# Fitting a minibinder to the helices of a MarR family protein

The site on this MarR family protein from Amnibacterium poses an awkward chemical problem. Its helices carry greasy leucines right beside arginines, histidines and glutamates, so a binder has to cover hydrocarbon without stranding polar groups away from water. Every structure here was modelled, and every effect on binding is a computed judgement of the modelled interface, with nothing measured.

Target sequence: MAGELTSGEASTWRLIQRLSDLATGVVEHQIRSAADLSAAEFDVLRCLVEAPERQLRQNELAALLGWDKSRLSHQLTRMQHRELIDRQKSGRVHAVAVTRMGRQKFELADNAHVAAVRSLLLEHLSDAEREALERTAAETAAPAAAQPAPAAQPSPARILRARIS

Starting binder, 73 residues: MSRLDRLLARAMRELDRAEREAPPDSPEAIWIQIRRRIVDLFQNNPLWHAALGRQSPAEQDEFVDLLLAGVRQ

Co-folded model of the target and the binder:
Amino acid sequence: MAGELTSGEASTWRLIQRLSDLATGVVEHQIRSAADLSAAEFDVLRCLVEAPERQLRQNELAALLGWDKSRLSHQLTRMQHRELIDRQKSGRVHAVAVTRMGRQKFELADNAHVAAVRSLLLEHLSDAEREALERTAAETAAPAAAQPAPAAQPSPARILRARIS
Amino acid sequence: MSRLDRLLARAMRELDRAEREAPPDSPEAIWIQIRRRIVDLFQNNPLWHAALGRQSPAEQDEFVDLLLAGVRQ
């Protein structure tokens, strides 16, 4: 009968949660430092940059983000004031498009995001582990994502997975 | 040496001791090695170190306590 987690199970689960939160914080901090974007701004811009013609209807954007209408509307108002997006009304429909400044900031943020993830993933791998991961990354990574920061560093998540399995 | 650096150094010393006491190639040894790699990561990766450093002293203590909880059993 499974009643409660053991002390060991509970501490391990909590450690996993803490590592996830810290990794998220690293990425968010690096995006902020490189591009002066919040995580929410980065997510909105990514959806728009990836969309056909770099725009989406506001309801489509809310659905992709999993946000309610009010949250998205407030976020878009702030981003419009920062000249990151434009809104255009066509009848009852509001379209949202990324601006040139929004695209430029997204590129900076995306580069920082990739670099942060690679630094987190590649730090302290053995030479063999690093070579294996670099071979895999070269075979599957997008060209922009395939240029890690100077001196490829092992990732903690890949190190842990490799050591456990 | 910062408070965080001292905390991580203490954690590493405890894990080093635990590793020496564990049976070689045992499940215990494997879990200790994983935790040692995590501490090493926070000691030596500037991004991970800074992320933990931005947390409160209580949160930093909790993190180290979690790392050591499976070891002190």
């Amino acid at each position: 009968m499974a009643g409660e987690l053991t002390s060991g199970e509970a501490s391990t689960w909590r450690l996993i949660q803490r590592l996830s939160d810290l990794a998220t914080g690293v990425v968010e901090h690096q995006i902020r430092s490189a591009a002066d974007l919040s995580a929410a701004e980065f997510d909105v811009l990514r959806c728009l940059v990836e969309a056909p013609e770099r725009q989406l209807r506001q309801n489509e954007l809310a659905a992709l983000l999993g946000w309610d209408k009010s949250r998205l509307s407030h976020q878009l108002t702030r981003m419009q004031h920062r000249e990151l997006i434009d809104r255009q009304k066509s009848g009852r429909v509001h379209a949202v498009a990324v601006t040139r400044m929004g695209r430029q900031k997204f590129e900076l943020a995306d580069n920082a995001h990739v670099a942060a993830v690679r630094s987190l993933l590649l730090e302290h791998l053995s030479d063999a582990e690093r070579e294996a991961l670099e071979r895999t990354a070269a075979e599957t990574a997008a060209p922009a994502a395939a240029q890690p920061a100077p001196a490829a560093q092992p990732s903690p998540a890949r190190i842990l997975r490799a050591r456990i399995s | 040496m910062s408070r965080l650096d001292r905390l991580l150094a203490r954690a590493m010393r405890e894990l080093d001791r635990a590793e020496r006491e564990a049976p070689p190639d045992s499940p215990e040894a494997i879990w200790i090695q994983i935790r040692r790699r995590i501490v090493d990561l926070f000691q030596n990766n500037p991004l991970w170190h800074a992320a933990l450093g931005r947390q409160s002293p209580a949160e930093q203590d909790e993190f180290v306590d979690l790392l050591l909880a499976g070891v002190r059993q």

In the starting model, binder helix 2 laid Ile38 and Phe42 against the target's Leu19. Helix 3 reached the target's Leu22, Val26 and His29, while helix 4 ran along its Arg14, Leu15 and Arg18. All edits were to the binder, and each round was built on the running best and compared with it.

## Around the hydrophobic centre

Round 1 changed asparagine 45 to aspartate, and predicted binding stayed about level. This loop residue had hydrogen-bonded to the target's Glu123 and the backbone of Ser119. Aspartate, which cannot donate hydrogen bonds as the amide does, instead bonded to and rested on the target's His124. The trade seemed roughly even, and asparagine stayed.

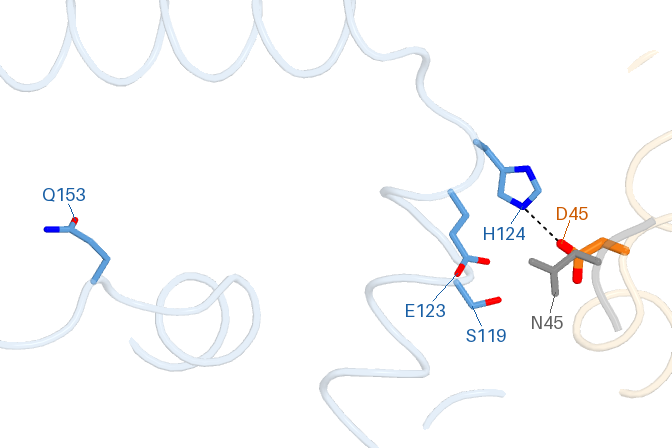
Asparagine 45 to aspartate near target Ser119, Glu123 and His124, with the old side chain gray, the new one orange and target residues blue. The close-ups each come from a single predicted structure, whose polar contacts are dashed; some don't hold up in repeat predictions, and the text doesn't count them.

Round 2 combined glutamine 33 to tryptophan, arginine 35 to isoleucine and leucine 47 to phenylalanine, and came out behind in the prediction. On helix 2, Trp33 found the target's Ile159 where glutamine had no lasting partner, while Ile35 grazed target Leu15 and lost arginine's faint touch on Thr12. On helix 3, Phe47 kept the target's Val26 and Gln30 and added Ser119. These contacts did not explain the decline, and no single edit could be blamed.

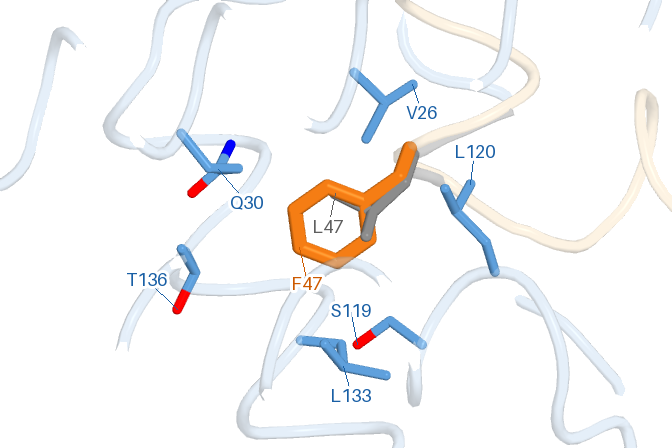
Leucine 47 to phenylalanine, with the old binder laid onto the new pose, near target Val26, Gln30 and Ser119.

In round 3, phenylalanine 63 to glutamate was predicted to bind worse. The helix 4 ring had covered the target's Leu15, Arg18, Leu19 and Leu22, and the variant could not be placed reliably. Although arginine was nearby, burying a carboxylate among leucines probably cost more than any charge pairing could repay.

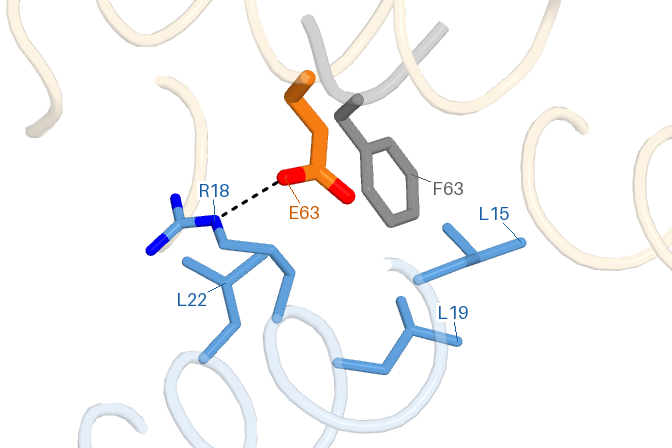
Phenylalanine 63 to glutamate among target Leu15, Arg18, Leu19 and Leu22.

## Helix 3 and the loop beyond it

Round 4, arginine 54 to tryptophan, came out ahead in the prediction and became the running best. Arginine had lain against the target's His29 alone, whereas tryptophan covered Val26 too. A broad, flat indole plausibly suited this pairing of a ring and a small aliphatic side chain. Elsewhere, binder Trp31 gained contact with target Gly8 and Glu9, and binder Leu47 with target Leu120.

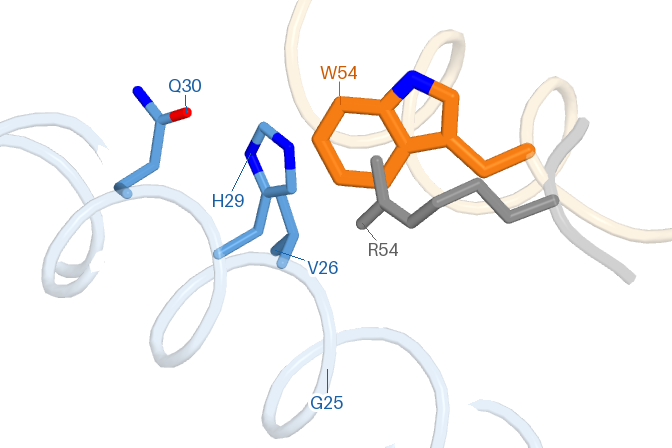
Arginine 54 to tryptophan beside target Val26 and His29.

Round 5 took tryptophan 54 to histidine, and the variant was predicted to bind worse. Histidine held no consistent contact with the target, and the recent gains at binder Trp31 and Leu47 vanished, though binder Asn45 settled against target His124. Aromaticity alone was apparently insufficient, with the smaller, more polar ring unable to span the patch. Tryptophan stayed.

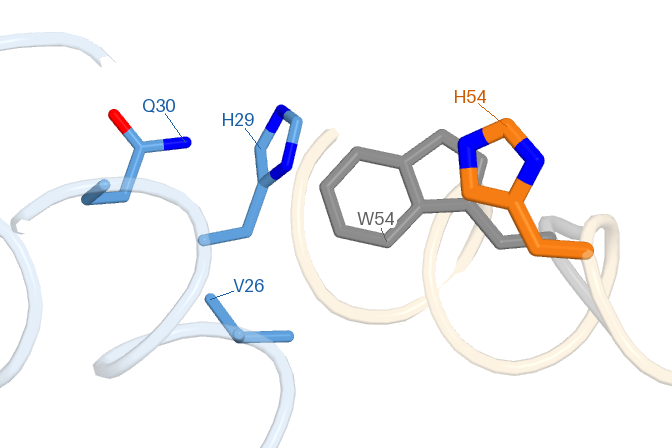
Tryptophan 54 to histidine near target Val26, His29 and Gln30.

With glutamine 55 to leucine in round 6, the prediction hardly moved. Either side chain rested on the target's Leu22 from this loop, suggesting that glutamine's methylenes already gave enough cover. New contacts to target His124 and Ser119 appeared elsewhere, while binder Ala51 left target Val26. The edit was not kept.

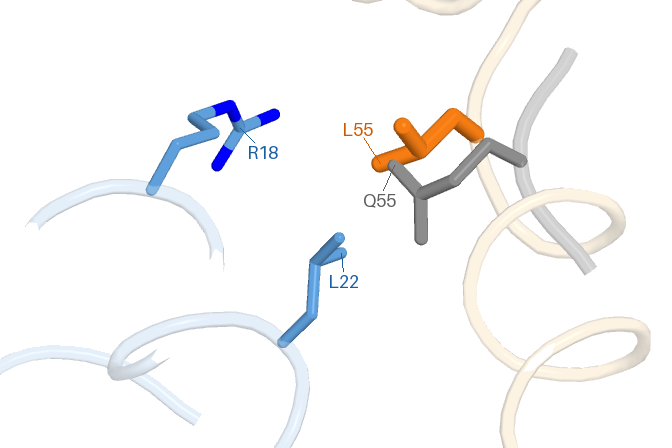
Glutamine 55 to leucine beside target Arg18 and Leu22.

## The flanks at target His124 and Ser11

Round 7 trimmed leucine 41 to alanine, which was predicted to bind better and was carried forward. The helix 2 leucine had no stable target contact, and alanine only brushed the target's His124. Around it, however, binder Arg37 hydrogen-bonded to the His124 backbone, and binder Asn45 bonded to target Ser119 and His124. Binder Trp31 lost target Gly8 and Glu9, and binder Ala51 lost target Val26.

Removing bulk may have let the polar groups settle more closely. Some of the same bonds had appeared in round 6 without a benefit, so they were unlikely to be the whole explanation.

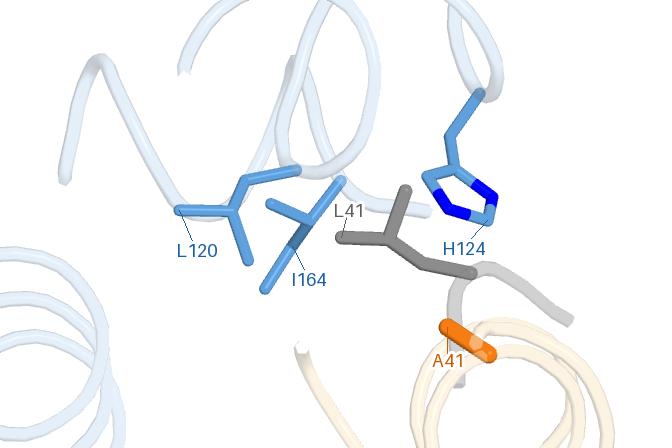
Leucine 41 to alanine near target Leu120 and His124.

In round 8, alanine 69 to serine left predicted binding essentially unchanged. From the loop after helix 4, both residues merely skimmed the target's Ser11, so the added hydroxyl seemed to have little to do.

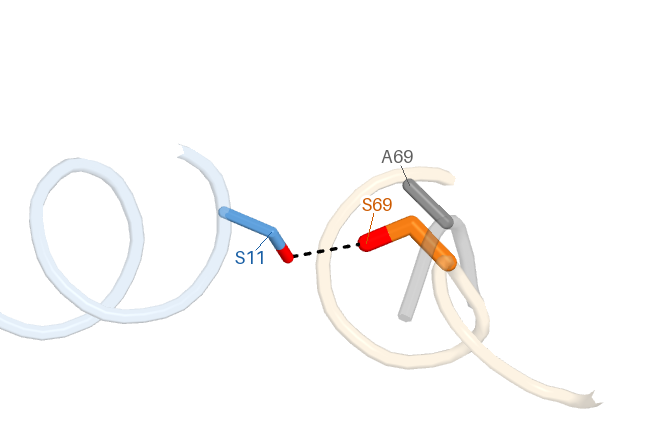
Alanine 69 to serine beside target Ser11.

Round 9 tried alanine 69 to phenylalanine, which came out about even in the prediction. The ring spread over the target's Ser7, Gly8 and Ser11. Binder Leu66 lost that Ser11 contact, while binder Ala51 regained target Val26. Such small or polar residues probably offered little hydrophobic reward, and alanine remained.

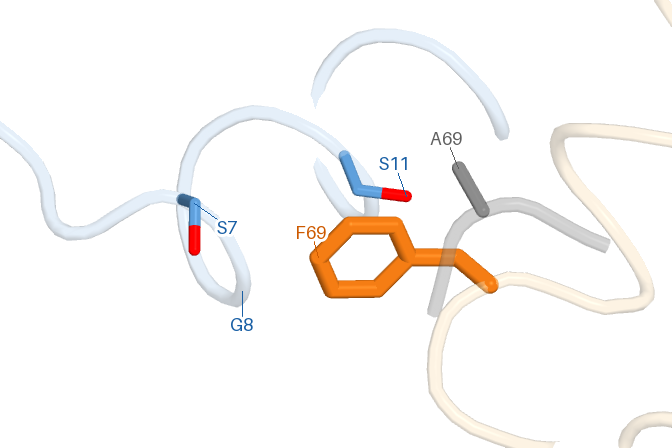
Alanine 69 to phenylalanine near target Ser7, Gly8 and Ser11.

## The leucine patch and its surroundings

Round 10, isoleucine 38 to glutamine, fell behind in the prediction. Isoleucine had sat on the target's Leu19, whereas glutamine only grazed Arg161 and Ile164 near the target's C terminus. Binder Arg37 also lost its bond to the target's His124 backbone, although binder Ala51 recovered target Val26. A polar amide was probably a poor replacement for hydrocarbon against leucine.

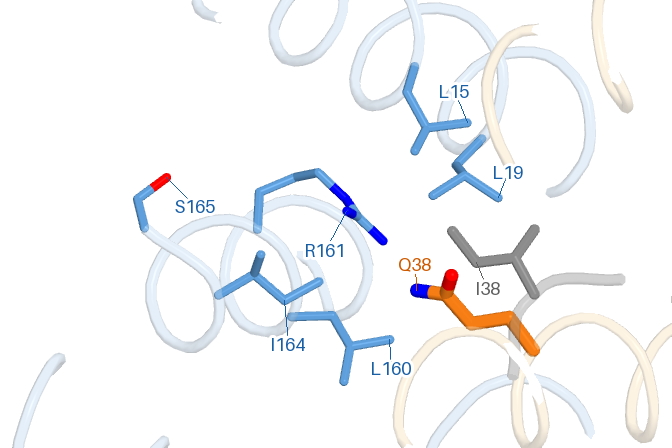
Isoleucine 38 to glutamine, with target Leu15, Leu19, Arg161 and Ile164.

Round 11 brought together alanine 51 to glycine, phenylalanine 63 to valine and leucine 66 to isoleucine. The combination was predicted to bind better and became the running best. On helix 3, alanine's packing against target Leu22 gave way to glycine's light touch on Leu22 and Val26. Val63 only skimmed target Arg18 and Leu22, and Ile66 kept target Arg14 and Leu15 but left Ser11.

Thinner contacts did not explain the gain. The helices may have seated more comfortably, but no edit could be credited alone. Read with round 3, the result suggested that position 63 could do without its ring in this combination, provided it stayed nonpolar.

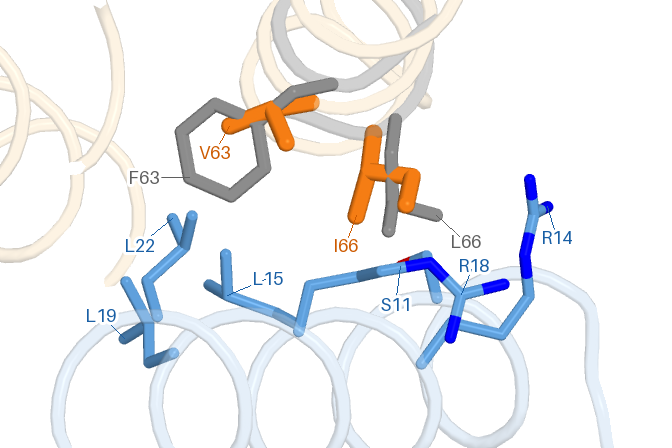
Leucine 66 to isoleucine and phenylalanine 63 to valine, facing target Arg14, Leu15, Arg18 and Leu22.

Alanine 58 to glutamate, in round 12, made no real difference to the prediction. Neither residue engaged the target from this spot on helix 4, so the charge presumably just faced water. Alanine was retained.

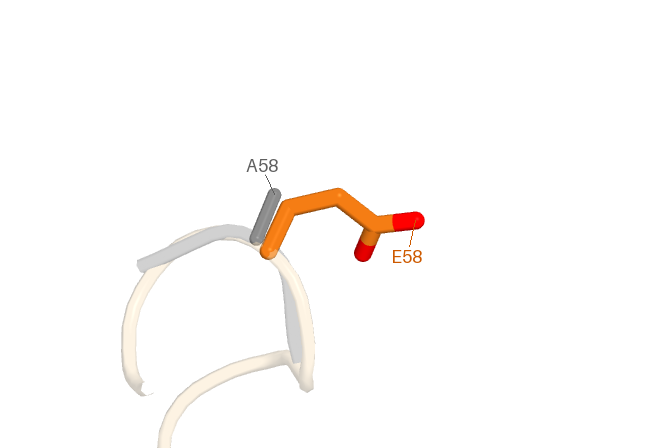
Alanine 58 to glutamate, with no target residue close enough to be drawn.

Round 13 changed phenylalanine 42 to tyrosine, and the variant was predicted to bind far worse. Phenylalanine had nestled against the target's Leu19 and Leu22, and with tyrosine no dependable arrangement of the complex emerged. The only addition was a hydroxyl, which probably lacked either room or a hydrogen-bonding partner among the leucines.

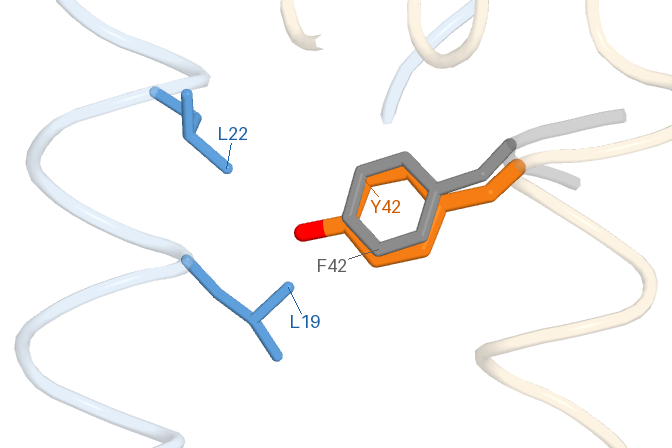
Phenylalanine 42 to tyrosine beside target Leu19 and Leu22.

Round 14 made asparagine 45 to glutamine, weighed in with tryptophan 48 to isoleucine and added leucine 52 to serine, together coming out far behind in the prediction. Asn45 had bonded to the target's Ser119 and His124. On helix 3, Trp48 had packed against target Leu19, Ala23 and Leu120 while hydrogen-bonding to the Leu120 backbone, and Leu52 had brushed target Leu22.

The variant's placement was too uncertain to assign contacts. Losing both the bulk and the hydrogen bond of the indole was a plausible cause, but the other edits may have contributed.

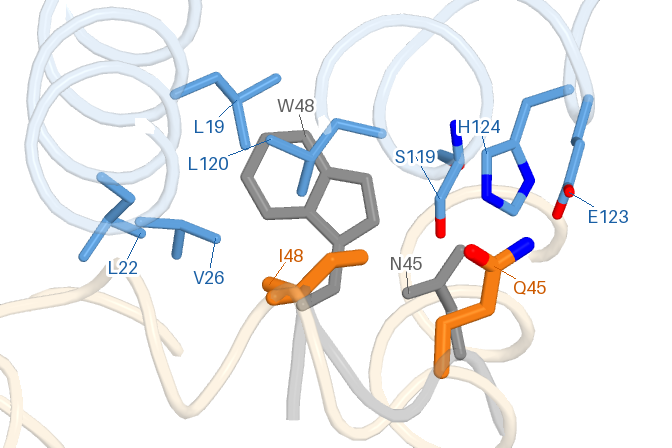
Tryptophan 48 to isoleucine and asparagine 45 to glutamine, with the variant laid onto the earlier pose, near target Leu19, Ser119, Leu120 and His124.

## Along the target's Ser11 to Leu19 stretch

In round 15, glutamate 62 to glutamine was predicted to bind worse. The helix 4 glutamate had formed a salt bridge with the target's Arg18, while glutamine found no lasting partner. Since the two side chains are nearly the same size, the negative charge was probably what mattered.

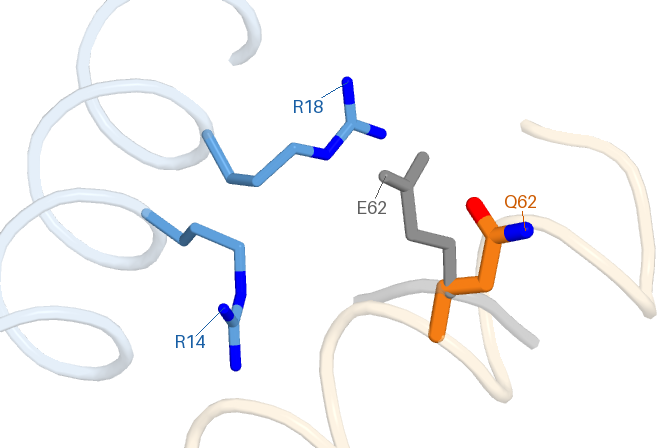
Glutamate 62 to glutamine near target Arg14 and Arg18.

Round 16 combined arginine 35 to lysine, isoleucine 38 to asparagine and alanine 69 to leucine, and landed far behind in the prediction. Lys35 preserved arginine's hydrogen bond to target Ser11, and Leu69 packed on target Ala10 and Ser11. Asn38, however, left target Leu19 and only grazed Leu15.

Binder Trp31 and Ile66 gained contact with target Ser11 and Arg18 respectively, but binder Arg37 and Asn45 lost part of their hold on target Ser119 and His124. Round 10 made the amide at position 38 the leading suspect, though it was not tested alone.

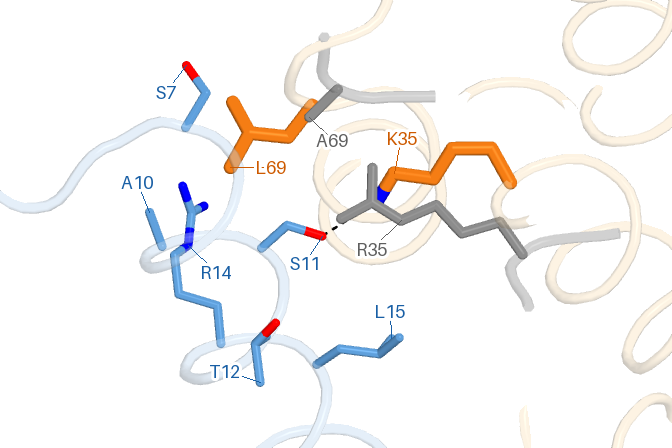
Arginine 35 to lysine and alanine 69 to leucine, near target Ala10, Ser11, Thr12 and Leu15.

Round 17 revisited alanine 69 to serine on the newer running best, and predicted binding again held steady. This time serine hydrogen-bonded to the target's Ser11, which alanine had only skimmed. An exposed bond like this competes with water and may have gained little, so alanine stayed.

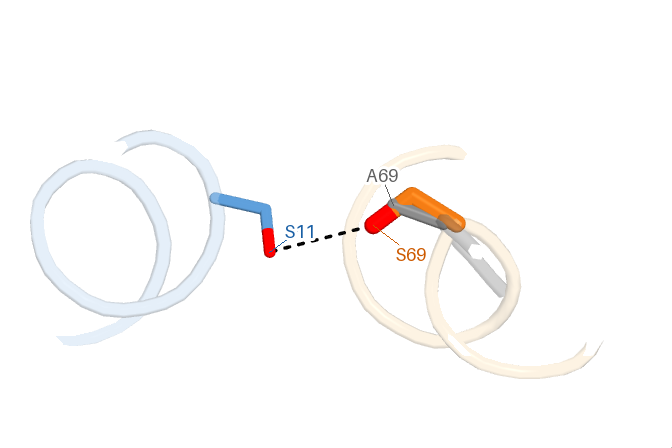
Alanine 69 to serine next to target Ser11.

Round 18 joined arginine 35 to tyrosine, isoleucine 38 to methionine and glycine 51 to aspartate, and the result was predicted to bind far worse. The original residues had met the target at Ser11, at Leu19, and lightly at Leu22 and Val26, respectively. The variant had no trustworthy pose. A carboxylate facing leucine and valine looked unfavorable, but its effect could not be separated from those of the helix 2 edits.

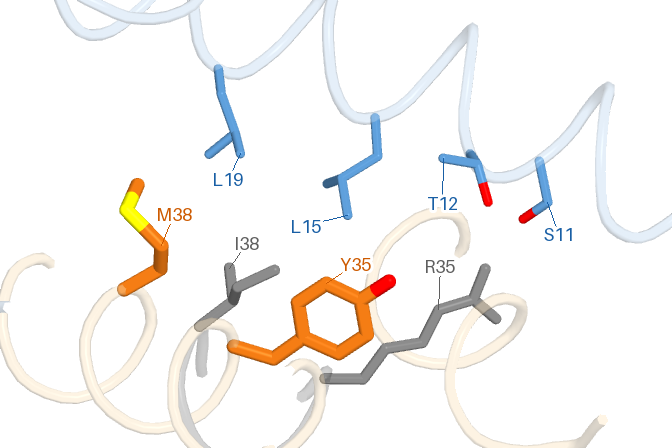
Arginine 35 to tyrosine and isoleucine 38 to methionine, near target Ser11, Thr12, Leu15 and Leu19.

In round 19, arginine 35 to lysine alone came out about level in the prediction and was not kept. Lysine lost the hydrogen bond to target Ser11 and made no other regular contact, suggesting that this bond mattered little. It also made lysine an unlikely main cause of the drop in round 16.

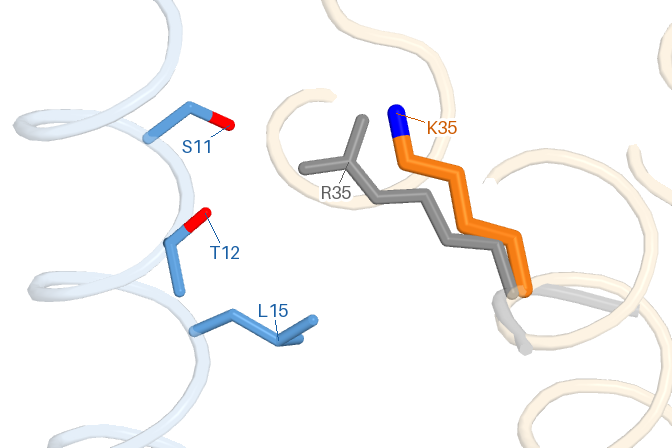
Arginine 35 to lysine near target Ser11, Thr12 and Leu15.

## The assembled interface

The best design overall came from round 11. It carried leucine 41 to alanine, alanine 51 to glycine, arginine 54 to tryptophan, phenylalanine 63 to valine and leucine 66 to isoleucine. It was predicted to bind far better than the starting binder, with a confidently modelled interface.

Final sequence: MSRLDRLLARAMRELDRAEREAPPDSPEAIWIQIRRRIVDAFQNNPLWHAGLGWQSPAEQDEVVDILLAGVRQ

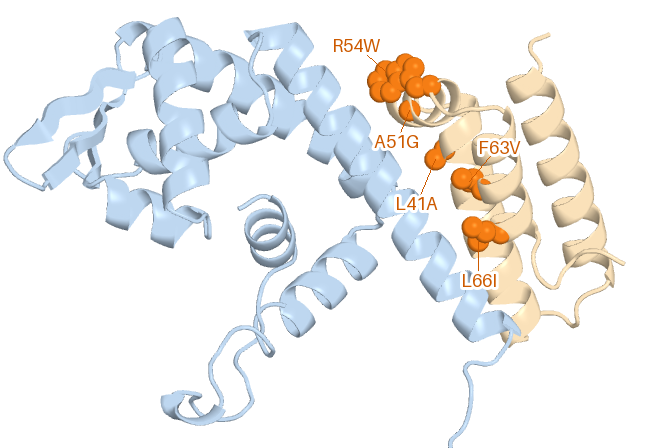
The whole final complex, with the target pale blue, the binder pale orange and side chains that differ from the start as orange spheres.

## What this target wants from a binder

The predictions favored nonpolar cover for the target's Leu15, Leu19 and Leu22, supplied chiefly by binder Ile38, Phe42, Ile66 and Leu67. Binder Leu47 and Trp48 extended that cover to target Leu120, although neither was edited alone. A large aromatic side chain at binder position 54 suited target Val26 and His29, with tryptophan preferred to histidine or arginine.

Around that centre, the predictions favored a negative charge at binder position 62 for target Arg18, and a small residue at 41. In the final model, binder Asn45 hydrogen-bonded to target Ser119 and His124, while binder Arg37 met the target's His124 backbone and formed a salt bridge with its Glu129. The substitutions tried singly at binder positions 55, 58 and 69 changed little.

The computed outcomes argued most clearly against polar groups facing the leucines: an amide at binder position 38, a hydroxyl on the ring at 42, or a carboxylate at 63.